The starting design is an antibody Fv set against thiamine biosynthesis protein ThiS from unclassified Candidatus Omnitrophota. It sits on the target through its heavy chain. All structures and binding outcomes here are computed predictions, with no experimental measurement behind them.

Target: MTVSINGSHRELPDGLTVEGLIQEFHLKPNSVVVEHNHQVVHRNAYPSTPVSDRDTIEIVRVVGGG

Starting design: VH: QVQLVQSGAEVKKPGSSVKVSCKASGGRIAVERISWVRQAPGQGLEWMGWILPILDQINYAQKFQGRVIITADESSNTAYMELNSLKSEDTAVYYCAKAFRVKISDIIKAFLYAFDIWGQGTMVTVSS VL: DIVLTQTPLSLPVSLGDQASISCRSSQSLLDSDGDDKLHWYLQKPGQSPKLLIYKASNRFSGVPDRFSGSGSGTDFTLKISRVEAEDLGVYFCSQGLNPSSLTFGAGTKLELK

Predicted structure:
């Protein structure tokens, strides 16, 4: 599937959730904020929020842990 | 684009408190890092603290620790700054501002500790 | 806290002049990611500050190319190649290296002679 992530298009495996997407990019769930199709995704919804073809995702890492 | 609109000017007596609101539009406050910055008349800028509501992260400048409370209400899309035990030297314009989200790769942004969108400012005057 | 010292504090110019503003930091602002966490703002009279330059040398969206930032570590410079009337106001440098301690320079007032 083709997904827009932070304005860049990516080819990703079908059937990912937001949690799966975060794992794909080796990110920690408690260190990012996520918007899915202009909607806030709270962390408890990561495993149950599917990512579909042509979805728009914003992922912002909170730079923590100096 | 996110816009920030602040509550109106206030006149306060020493020893009282003030609570300034900062309402966001064109985006969700819950996923923004919102700072509060003040400017006394004819003076420079002074950072007070920030909140990132969705992660329950709050940081206060040491100077204001114990006097400032920064909160956000996701349902009203509004951040707040409350400053307690007001003194005449707290007379200033108070700004809210959001962190700039900078690309660090093709797929990841990060919050920069710089502010791309500012509220219009709220004058708080503390006088007897 | 990291202290930012701006020089000069007042910079009288004629329109069309080149202007140069210095910001010196009490500690290196070069972060472990290779970026200098030094930013520049312009505040026009009666307005909120506006971001001009982020990470020492990157122009913010919509900022004219007559503005340029340079420097690394502790010494930073903002240059305006040809001052226009809309450039008048107070310029602040700021640092955001530490998330719990953000600081600003005292400002440089760019004003007509």
């Amino acid at each position: 599937m083709t997904v827009s992530i932070n304005g860049s298009h990516r080819e990703l495996p079908d059937g990912l959730t937001v949690e799966g997407l975060i794992q794909e990019f080796h990110l920690k769930p408690n260190s990012v904020v996520v918007e899915h199709n202009h909607q806030v995704v709270h962390r408890n919804a990561y495993p149950s929020t599917p990512v579909s073809d042509r979805d728009t995702i914003e992922i912002v890492r909170v730079v923590g842990g100096g | 684009q996110v816009q920030l609109v602040q509550s109106g000017a206030e006149v306060k007596k020493p020893g009282s408190s003030v609570k300034v609101s900062c309402k966001a539009s064109g985006g969700r406050i819950a996923v923004e890092r919102i700072s509060w910055v003040r400017q006394a008349p004819g003076q420079g800028l002074e950072w007070m603290g920030w909140i990132l509501p969705i992660l329950d992260q709050i940081n206060y400048a040491q100077k204001f620790q114990g006097r400032v409370i920064i909160t956000a209400d996701e349902s009203s899309n509004t951040a707040y700054m409350e400053l307690n035990s007001l003194k005449s030297e707290d007379t200033a314009v108070y700004y809210c501002a959001k962190a700039f989200r900078v690309k660090i790769s093709d797929i990841i942004k990060a919050f920069l500790y710089a502010f791309d969108i500012w509220g219009q400012g709220t004058m708080v005057t503390v006088s007897s | 806290d990291i202290v930012l010292t701006q020089t000069p504090l007042s910079l009288p110019v004629s329109l069309g002049d080149q202007a140069s503003i210095s910001c010196r930091s009490s500690q290196s602002l070069l972060d472990s990611d290779g970026d200098d966490k030094l930013h520049w703002y312009l505040q026009k009279p009666g307005q909120s500050p506006k971001l001009l330059i982020y990470k020492a040398s990157n122009r913010f969206s919509g900022v004219p190319d007559r503005f340029s930032g340079s420097g690394s570590g502790t010494d930073f410079t903002l240059k305006i190649s040809r001052v226009e009337a809309e450039d008048l106001g107070v310029y602040f440098c700021s640092q955001g290296l530490n998330p719990s301690s953000l600081t600003f320079g005292a400002g440089t007032k760019l004003e007509l002679k």

Residues are numbered sequentially along each chain. Heavy-chain V31, L52, I54, L55 and F111 cluster around target V33. In CDR-H3, K109 pairs its backbone with target I59 and R61 and forms a salt bridge with target E58, while R101 forms another with target E35. Each design is compared with the parent, the best design so far.

## Design 1: heavy-chain 57

Q: Heavy-chain Q57, in CDR-H2, only grazes target V62. What does Q57->M do?

A: It scores above the start and becomes the parent. M57 packs against V62, probably because a nonpolar side chain suits valine better than an amide does. CDR-H3 also gains contacts with target R10 and R61.

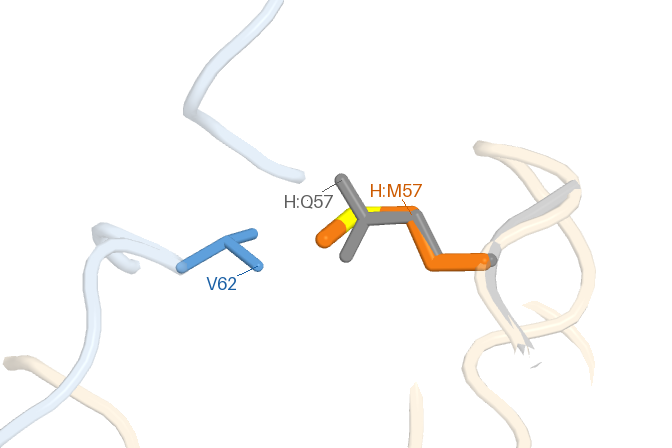
Heavy-chain Q57->M beside target V62, with the old side chain gray, the new one orange and the target's residues blue. Only one of the repeated predictions is pictured each time, with dashes for its possible hydrogen bonds; only those that persist from model to model count as bonds in the text.

## Design 2: heavy-chain 101 and 108

Q: Heavy-chain R101 forms salt bridges with target E35 and E58 and touches V60, while heavy-chain I108 meets target F25 and R61. How do R101->Y and I108->F fare?

A: They come out far behind in the prediction. F108 adds target L27, but Y101 retains only V60. Losing a positive charge beside two glutamates is a plausible cause, though neither mutation is isolated.

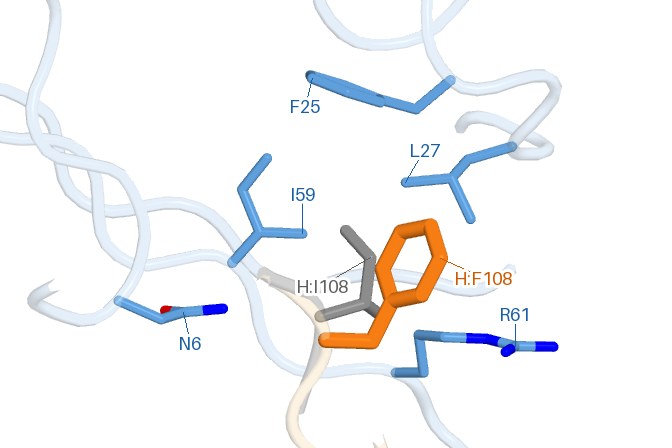
Heavy-chain I108->F near target F25, L27 and R61.

## Design 3: heavy-chain 110, light-chain 100

Q: Heavy-chain A110 brushes target V60 and R61, and light-chain S100 has no lasting contact. What follows from A110->E and S100->K?

A: The design comes out ahead, and both mutations carry forward. E110 packs against target R61 and V63 and forms a salt bridge with R61, while K100 stays unengaged. The charge pair may outweigh the contacts lost by heavy-chain I104 and D106, but K100 could contribute too.

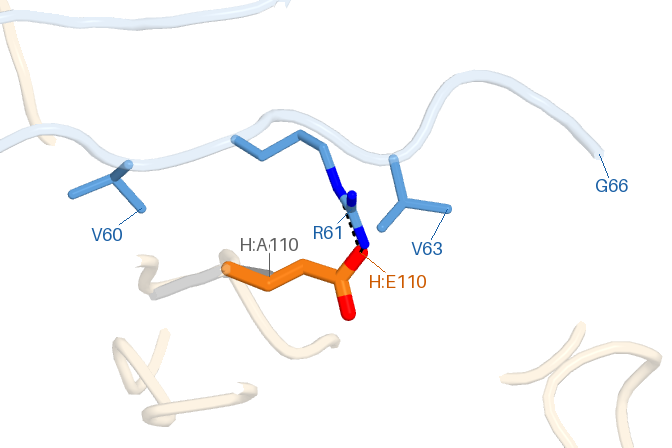
Heavy-chain A110->E with target V60, R61 and V63.

## Design 4: heavy-chain 31 and 113

Q: Heavy-chain V31 rests on target V33, E35 and V40, and heavy-chain Y113 skims target V63. What about V31->R with Y113->I?

A: This scores far below the parent. R31 bridges to target E35 and E58 but leaves V33, heavy-chain R101 loses its E35 bridge, and I113 has no stable contact. The arginines may be competing for one acidic patch.

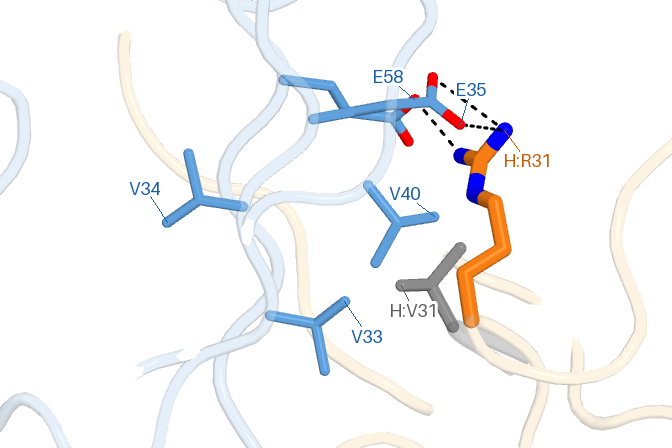
Heavy-chain V31->R with target V33, E35, V40 and E58.

## Design 5: heavy-chain 55 and 103

Q: Heavy-chain L55 touches target V33, and heavy-chain K103 hydrogen-bonds to target S8 and the N6 backbone. Do L55->M and K103->R matter?

A: The prediction is about level, so the parent stays. M55 adds target V62, while R103 keeps the N6 bond and drops S8. Gains and losses may cancel.

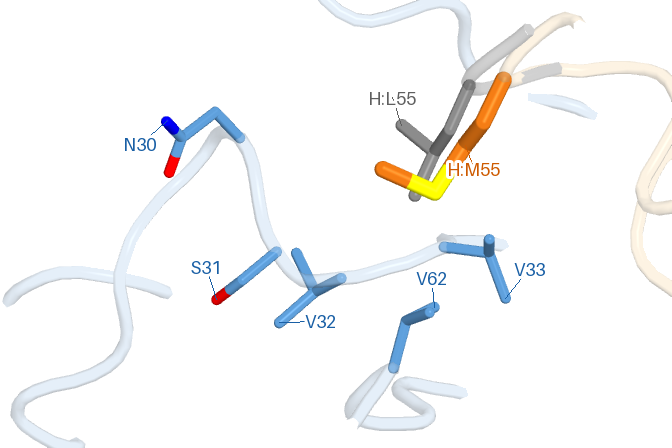
Heavy-chain L55->M near target V33 and V62.

## Design 6: heavy-chain 31 and 103

Q: With heavy-chain V31 on target V33, E35 and V40, and heavy-chain K103 bonded to target N6 and S8, what do V31->I and K103->L do?

A: The pair scores below the parent. I31 keeps valine's contacts, but L103 loses both hydrogen bonds, and heavy-chain R101 loses its bridge to target E35. Leucine's lack of a polar tip is the likelier culprit.

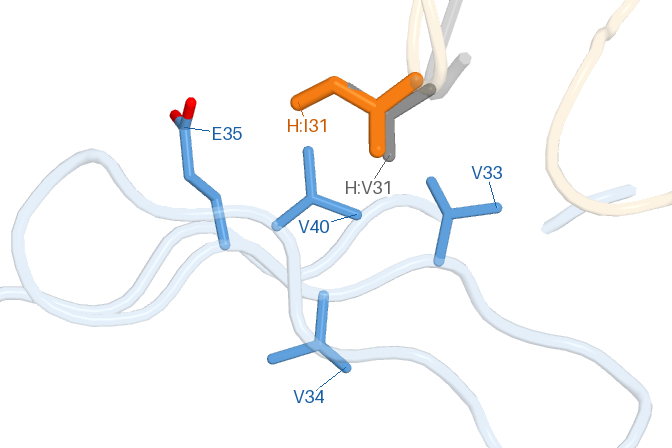
Heavy-chain V31->I against target V33, E35 and V40.

## Design 7: heavy-chain 30

Q: Heavy-chain A30, in CDR-H1, makes no consistent contact. What does A30->E bring?

A: It roughly ties with the parent and is not kept. E30 reaches target V40, perhaps offset by a lost hydrogen bond between heavy-chain E74 and target H42.

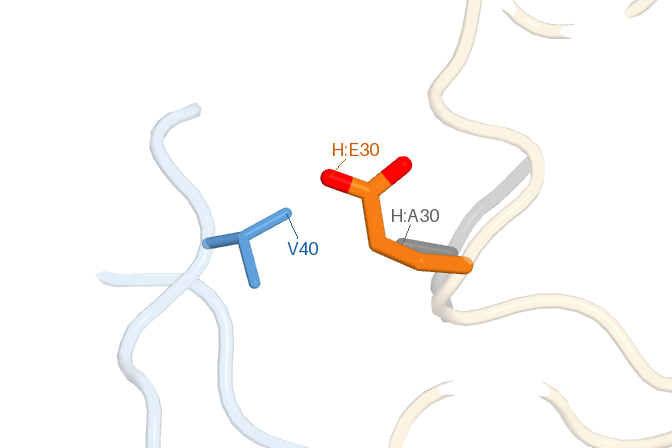
Heavy-chain A30->E beside target V40.

## Design 8: heavy-chain 55 and 109

Q: Heavy-chain L55 lies on target V33, and heavy-chain K109 pairs with target E58 while touching N6 and V60. How do L55->F and K109->Q compare?

A: They fall far behind. Q109 keeps backbone pairing but trades the salt bridge for a hydrogen bond. F55 adds target V32 and V62, while heavy-chain L52 and I54 lose target V33. Both lost charge and aromatic crowding could be responsible.

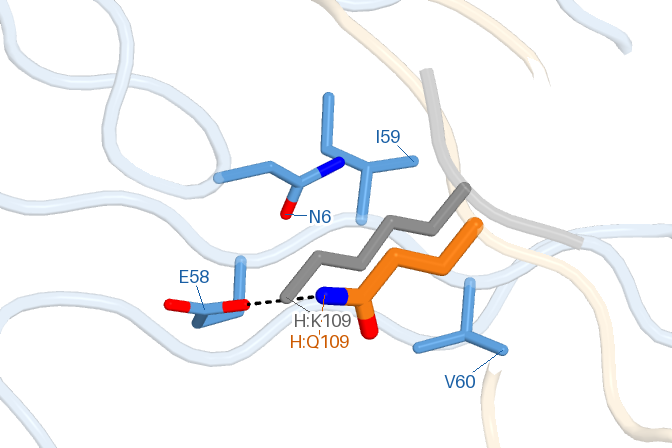
Heavy-chain K109->Q with target N6, E58, I59 and V60.

## Design 9: heavy-chain 55 and 101

Q: Heavy-chain L55 contacts target V33, and heavy-chain R101 bridges target E35 and E58. What happens with L55->M and R101->K?

A: The design scores about even, leaving the parent in place. M55 adds target S31 and V62, and K101 touches target V60 without either salt bridge. A nearby positive charge may be enough, or methionine may compensate.

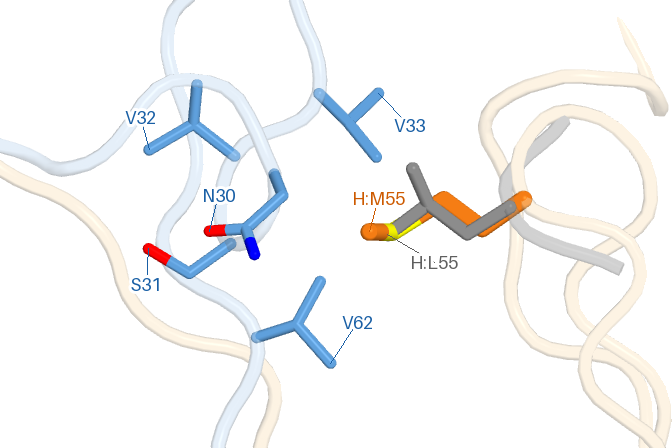
Heavy-chain L55->M with target S31, V33 and V62.

## Design 10: heavy-chain 55 and 110

Q: Heavy-chain L55 meets target V33, and heavy-chain E110 holds target R61 and V63. Where do L55->F and E110->M land?

A: Behind the parent in the prediction. M110 keeps V63 but loses R61 and its salt bridge. F55 again adds target V32 and V62 as heavy-chain I54 loses target V33, so either mutation could be costly.

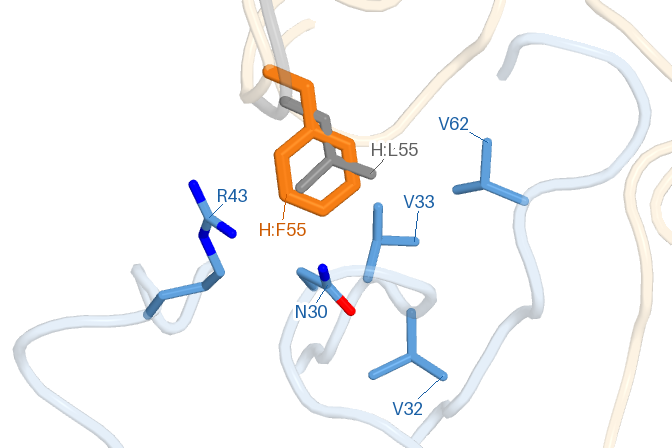
Heavy-chain L55->F near target V32, V33 and V62.

## Design 11: heavy-chain 108 and 113

Q: Heavy-chain I108 leans on target L27, and heavy-chain Y113 grazes target V63. What do I108->L and Y113->H change?

A: The result is about level, and neither is kept. L108 still meets L27 and H113 brushes target G66, suggesting that similar side chains serve equally here.

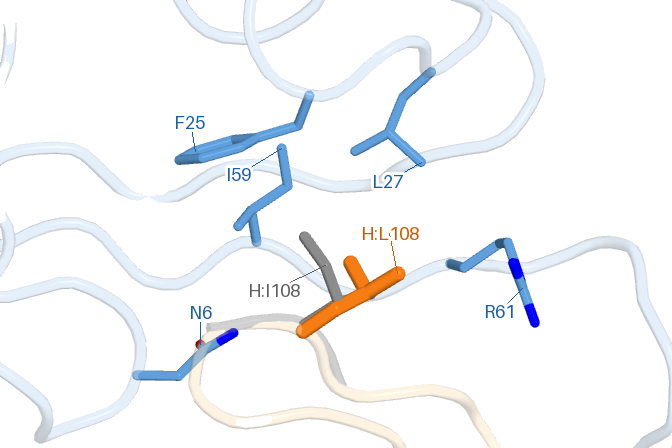
Heavy-chain I108->L near target F25 and L27.

## Design 12: heavy-chain 52 and 101

Q: Heavy-chain L52 covers target V33 and V62, and heavy-chain R101 engages target E35, E58 and V60. What about L52->M with R101->M?

A: The design scores far below the parent, and the pose shifts. M52 only skims target V60, M101 has no lasting contact, and heavy-chain V31 leaves target V33 and E35. Losing the charge at heavy-chain 101 is again a suspect, alongside the altered packing at 52.

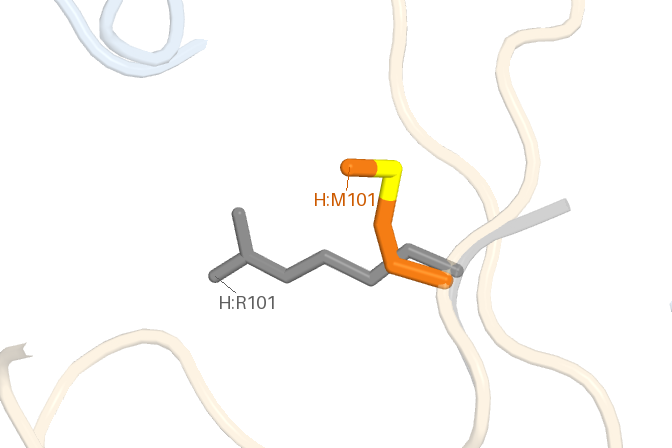
Heavy-chain R101->M, with the parent laid onto the new pose.

## Design 13: heavy-chain 30 and 107

Q: Heavy-chain A30 is unengaged, while heavy-chain I107 packs against target I5 and F25 and bonds through its backbone to target N6. How do A30->E and I107->G fare?

A: They come out ahead and form the new parent. E30 touches target V40. G107 gives up the packing but keeps the N6 bond, and the backbone of heavy-chain D106 switches from target S8 to R10. Since A30->E alone is neutral, glycine appears to matter, by itself or with E30. The contacts do not clearly explain why, though flexibility may let the loop settle better.

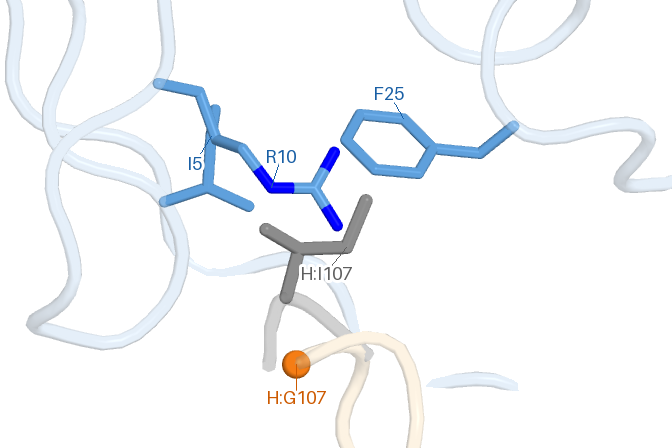
Heavy-chain I107->G with target I5, R10 and F25.

## Design 14: light-chain 99

Q: Light-chain P99, in CDR-L3, rests on target G64 and G65. What does P99->G do?

A: It scores about the same and is set aside. G99 only brushes G65, so this packing on the target's tail probably contributes little.

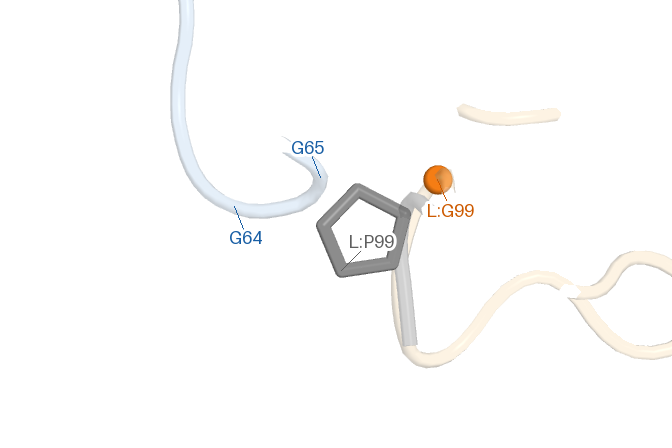
Light-chain P99->G beside target G64 and G65.

## Design 15: heavy-chain 31 and 32

Q: Heavy-chain V31 touches target V33, E35 and V40, while heavy-chain E32 has no regular partner. Do V31->I and E32->Q shift the prediction?

A: Not appreciably, and the parent stands. I31 preserves the contacts and Q32 adds none. This apparent tolerance for isoleucine points further toward K103->L as the problem in design 6.

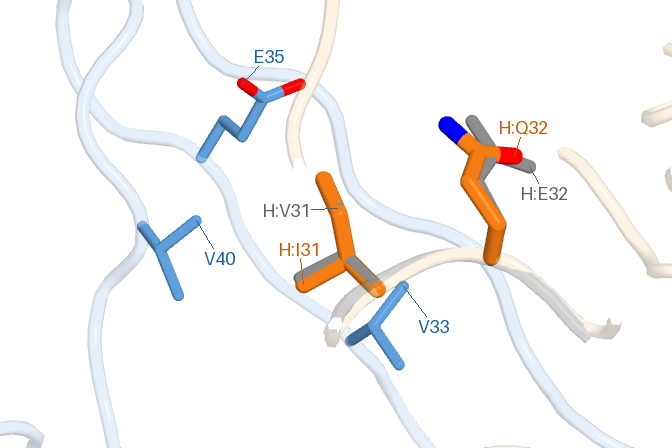
Heavy-chain V31->I and E32->Q with target V33, E35 and V40.

## Design 16: heavy-chain 31 and 53

Q: Heavy-chain P53, in CDR-H2, lacks a stable contact. What if P53->H accompanies heavy-chain V31->I, over target V33, E35 and V40?

A: It is another near tie, and is not carried forward. I31 holds the same patch and H53 stays unengaged, which probably explains the result.

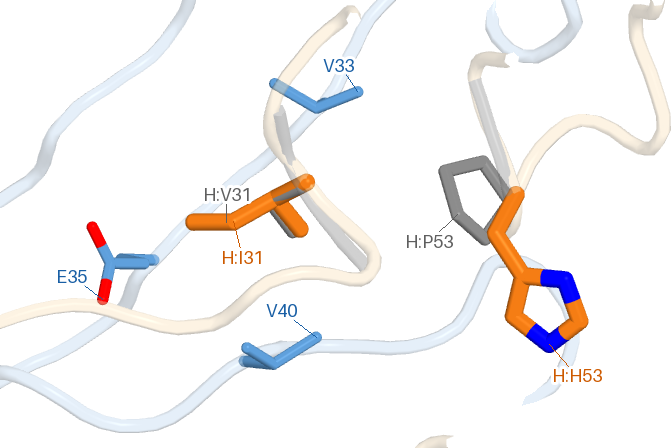
Heavy-chain V31->I and P53->H with target V33, E35 and V40.

## Design 17: light-chain 98

Q: Light-chain N98, in CDR-L3, has no persistent target contact. What is the effect of N98->D?

A: The design scores alongside the parent, which stays. D98 finds no partner either, so its charge is presumably too remote to matter.

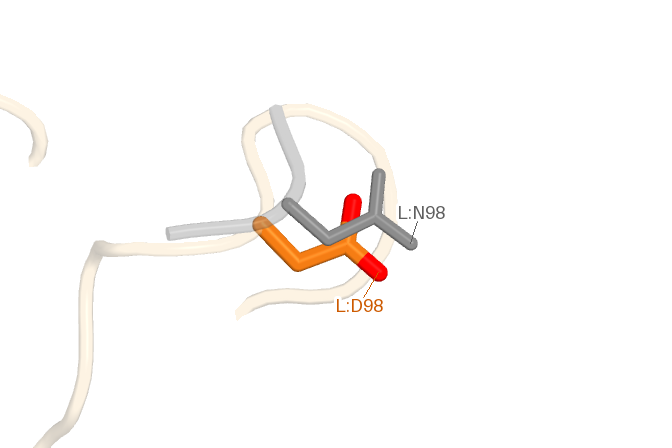
A close-up of light-chain N98->D.

## Design 18: heavy-chain 30 and 110

Q: Heavy-chain E30 touches target V40, and heavy-chain E110 bridges to target R61 and meets V63. What comes of E30->A and E110->P?

A: The design comes out far behind, with no pose reliable enough to read contacts from. Earlier parents accommodate A30, so proline is the likelier cause. It removes the charge and may distort the backbone that pairs with the target's strand.

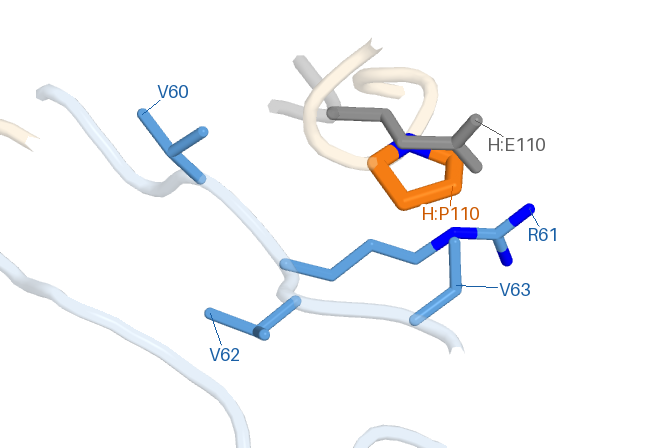
Heavy-chain E110->P laid onto the parent's pose, with target V60, R61, V62 and V63.

## What the target wants

Design 13 is the overall best, scoring far above the start with a confidently predicted interface. It carries heavy-chain A30->E, Q57->M, I107->G and A110->E, plus light-chain S100->K.

Final design: VH: QVQLVQSGAEVKKPGSSVKVSCKASGGRIEVERISWVRQAPGQGLEWMGWILPILDMINYAQKFQGRVIITADESSNTAYMELNSLKSEDTAVYYCAKAFRVKISDGIKEFLYAFDIWGQGTMVTVSS VL: DIVLTQTPLSLPVSLGDQASISCRSSQSLLDSDGDDKLHWYLQKPGQSPKLLIYKASNRFSGVPDRFSGSGSGTDFTLKISRVEAEDLGVYFCSQGLNPKSLTFGAGTKLELK

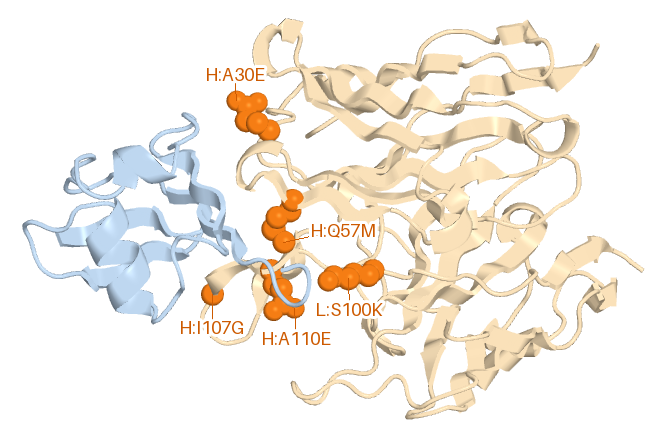
The final complex, with the target pale blue, the binder pale orange and side chains that differ from the start as orange spheres.

The predictions favor a CDR-H3 that pairs with the target's strand, joining the backbones of heavy-chain K109 and F111 to target I59 and R61. Around it they favor complementary charges, with heavy-chain K109 facing target E58 and heavy-chain E110 facing target R61. A positive residue also seems preferred at heavy-chain 101, although its salt bridges are absent from the final model. The loop does well with a hydrogen-bond donor at heavy-chain 103 and glycine at 107.

Over target V33, V40 and V62, the predictions favor medium-sized nonpolar side chains: valine or isoleucine at heavy-chain 31, leucine at 52, leucine or methionine at 55, and methionine at 57. The light-chain changes at 98 and 99 make little difference.

The predictions disfavor designs with uncharged residues at heavy-chain 101, 103, 109 or 110, arginine at 31, or phenylalanine at 55, and proline at 110 looks especially risky. These warnings all come from paired mutations, so each residue's share remains an inference.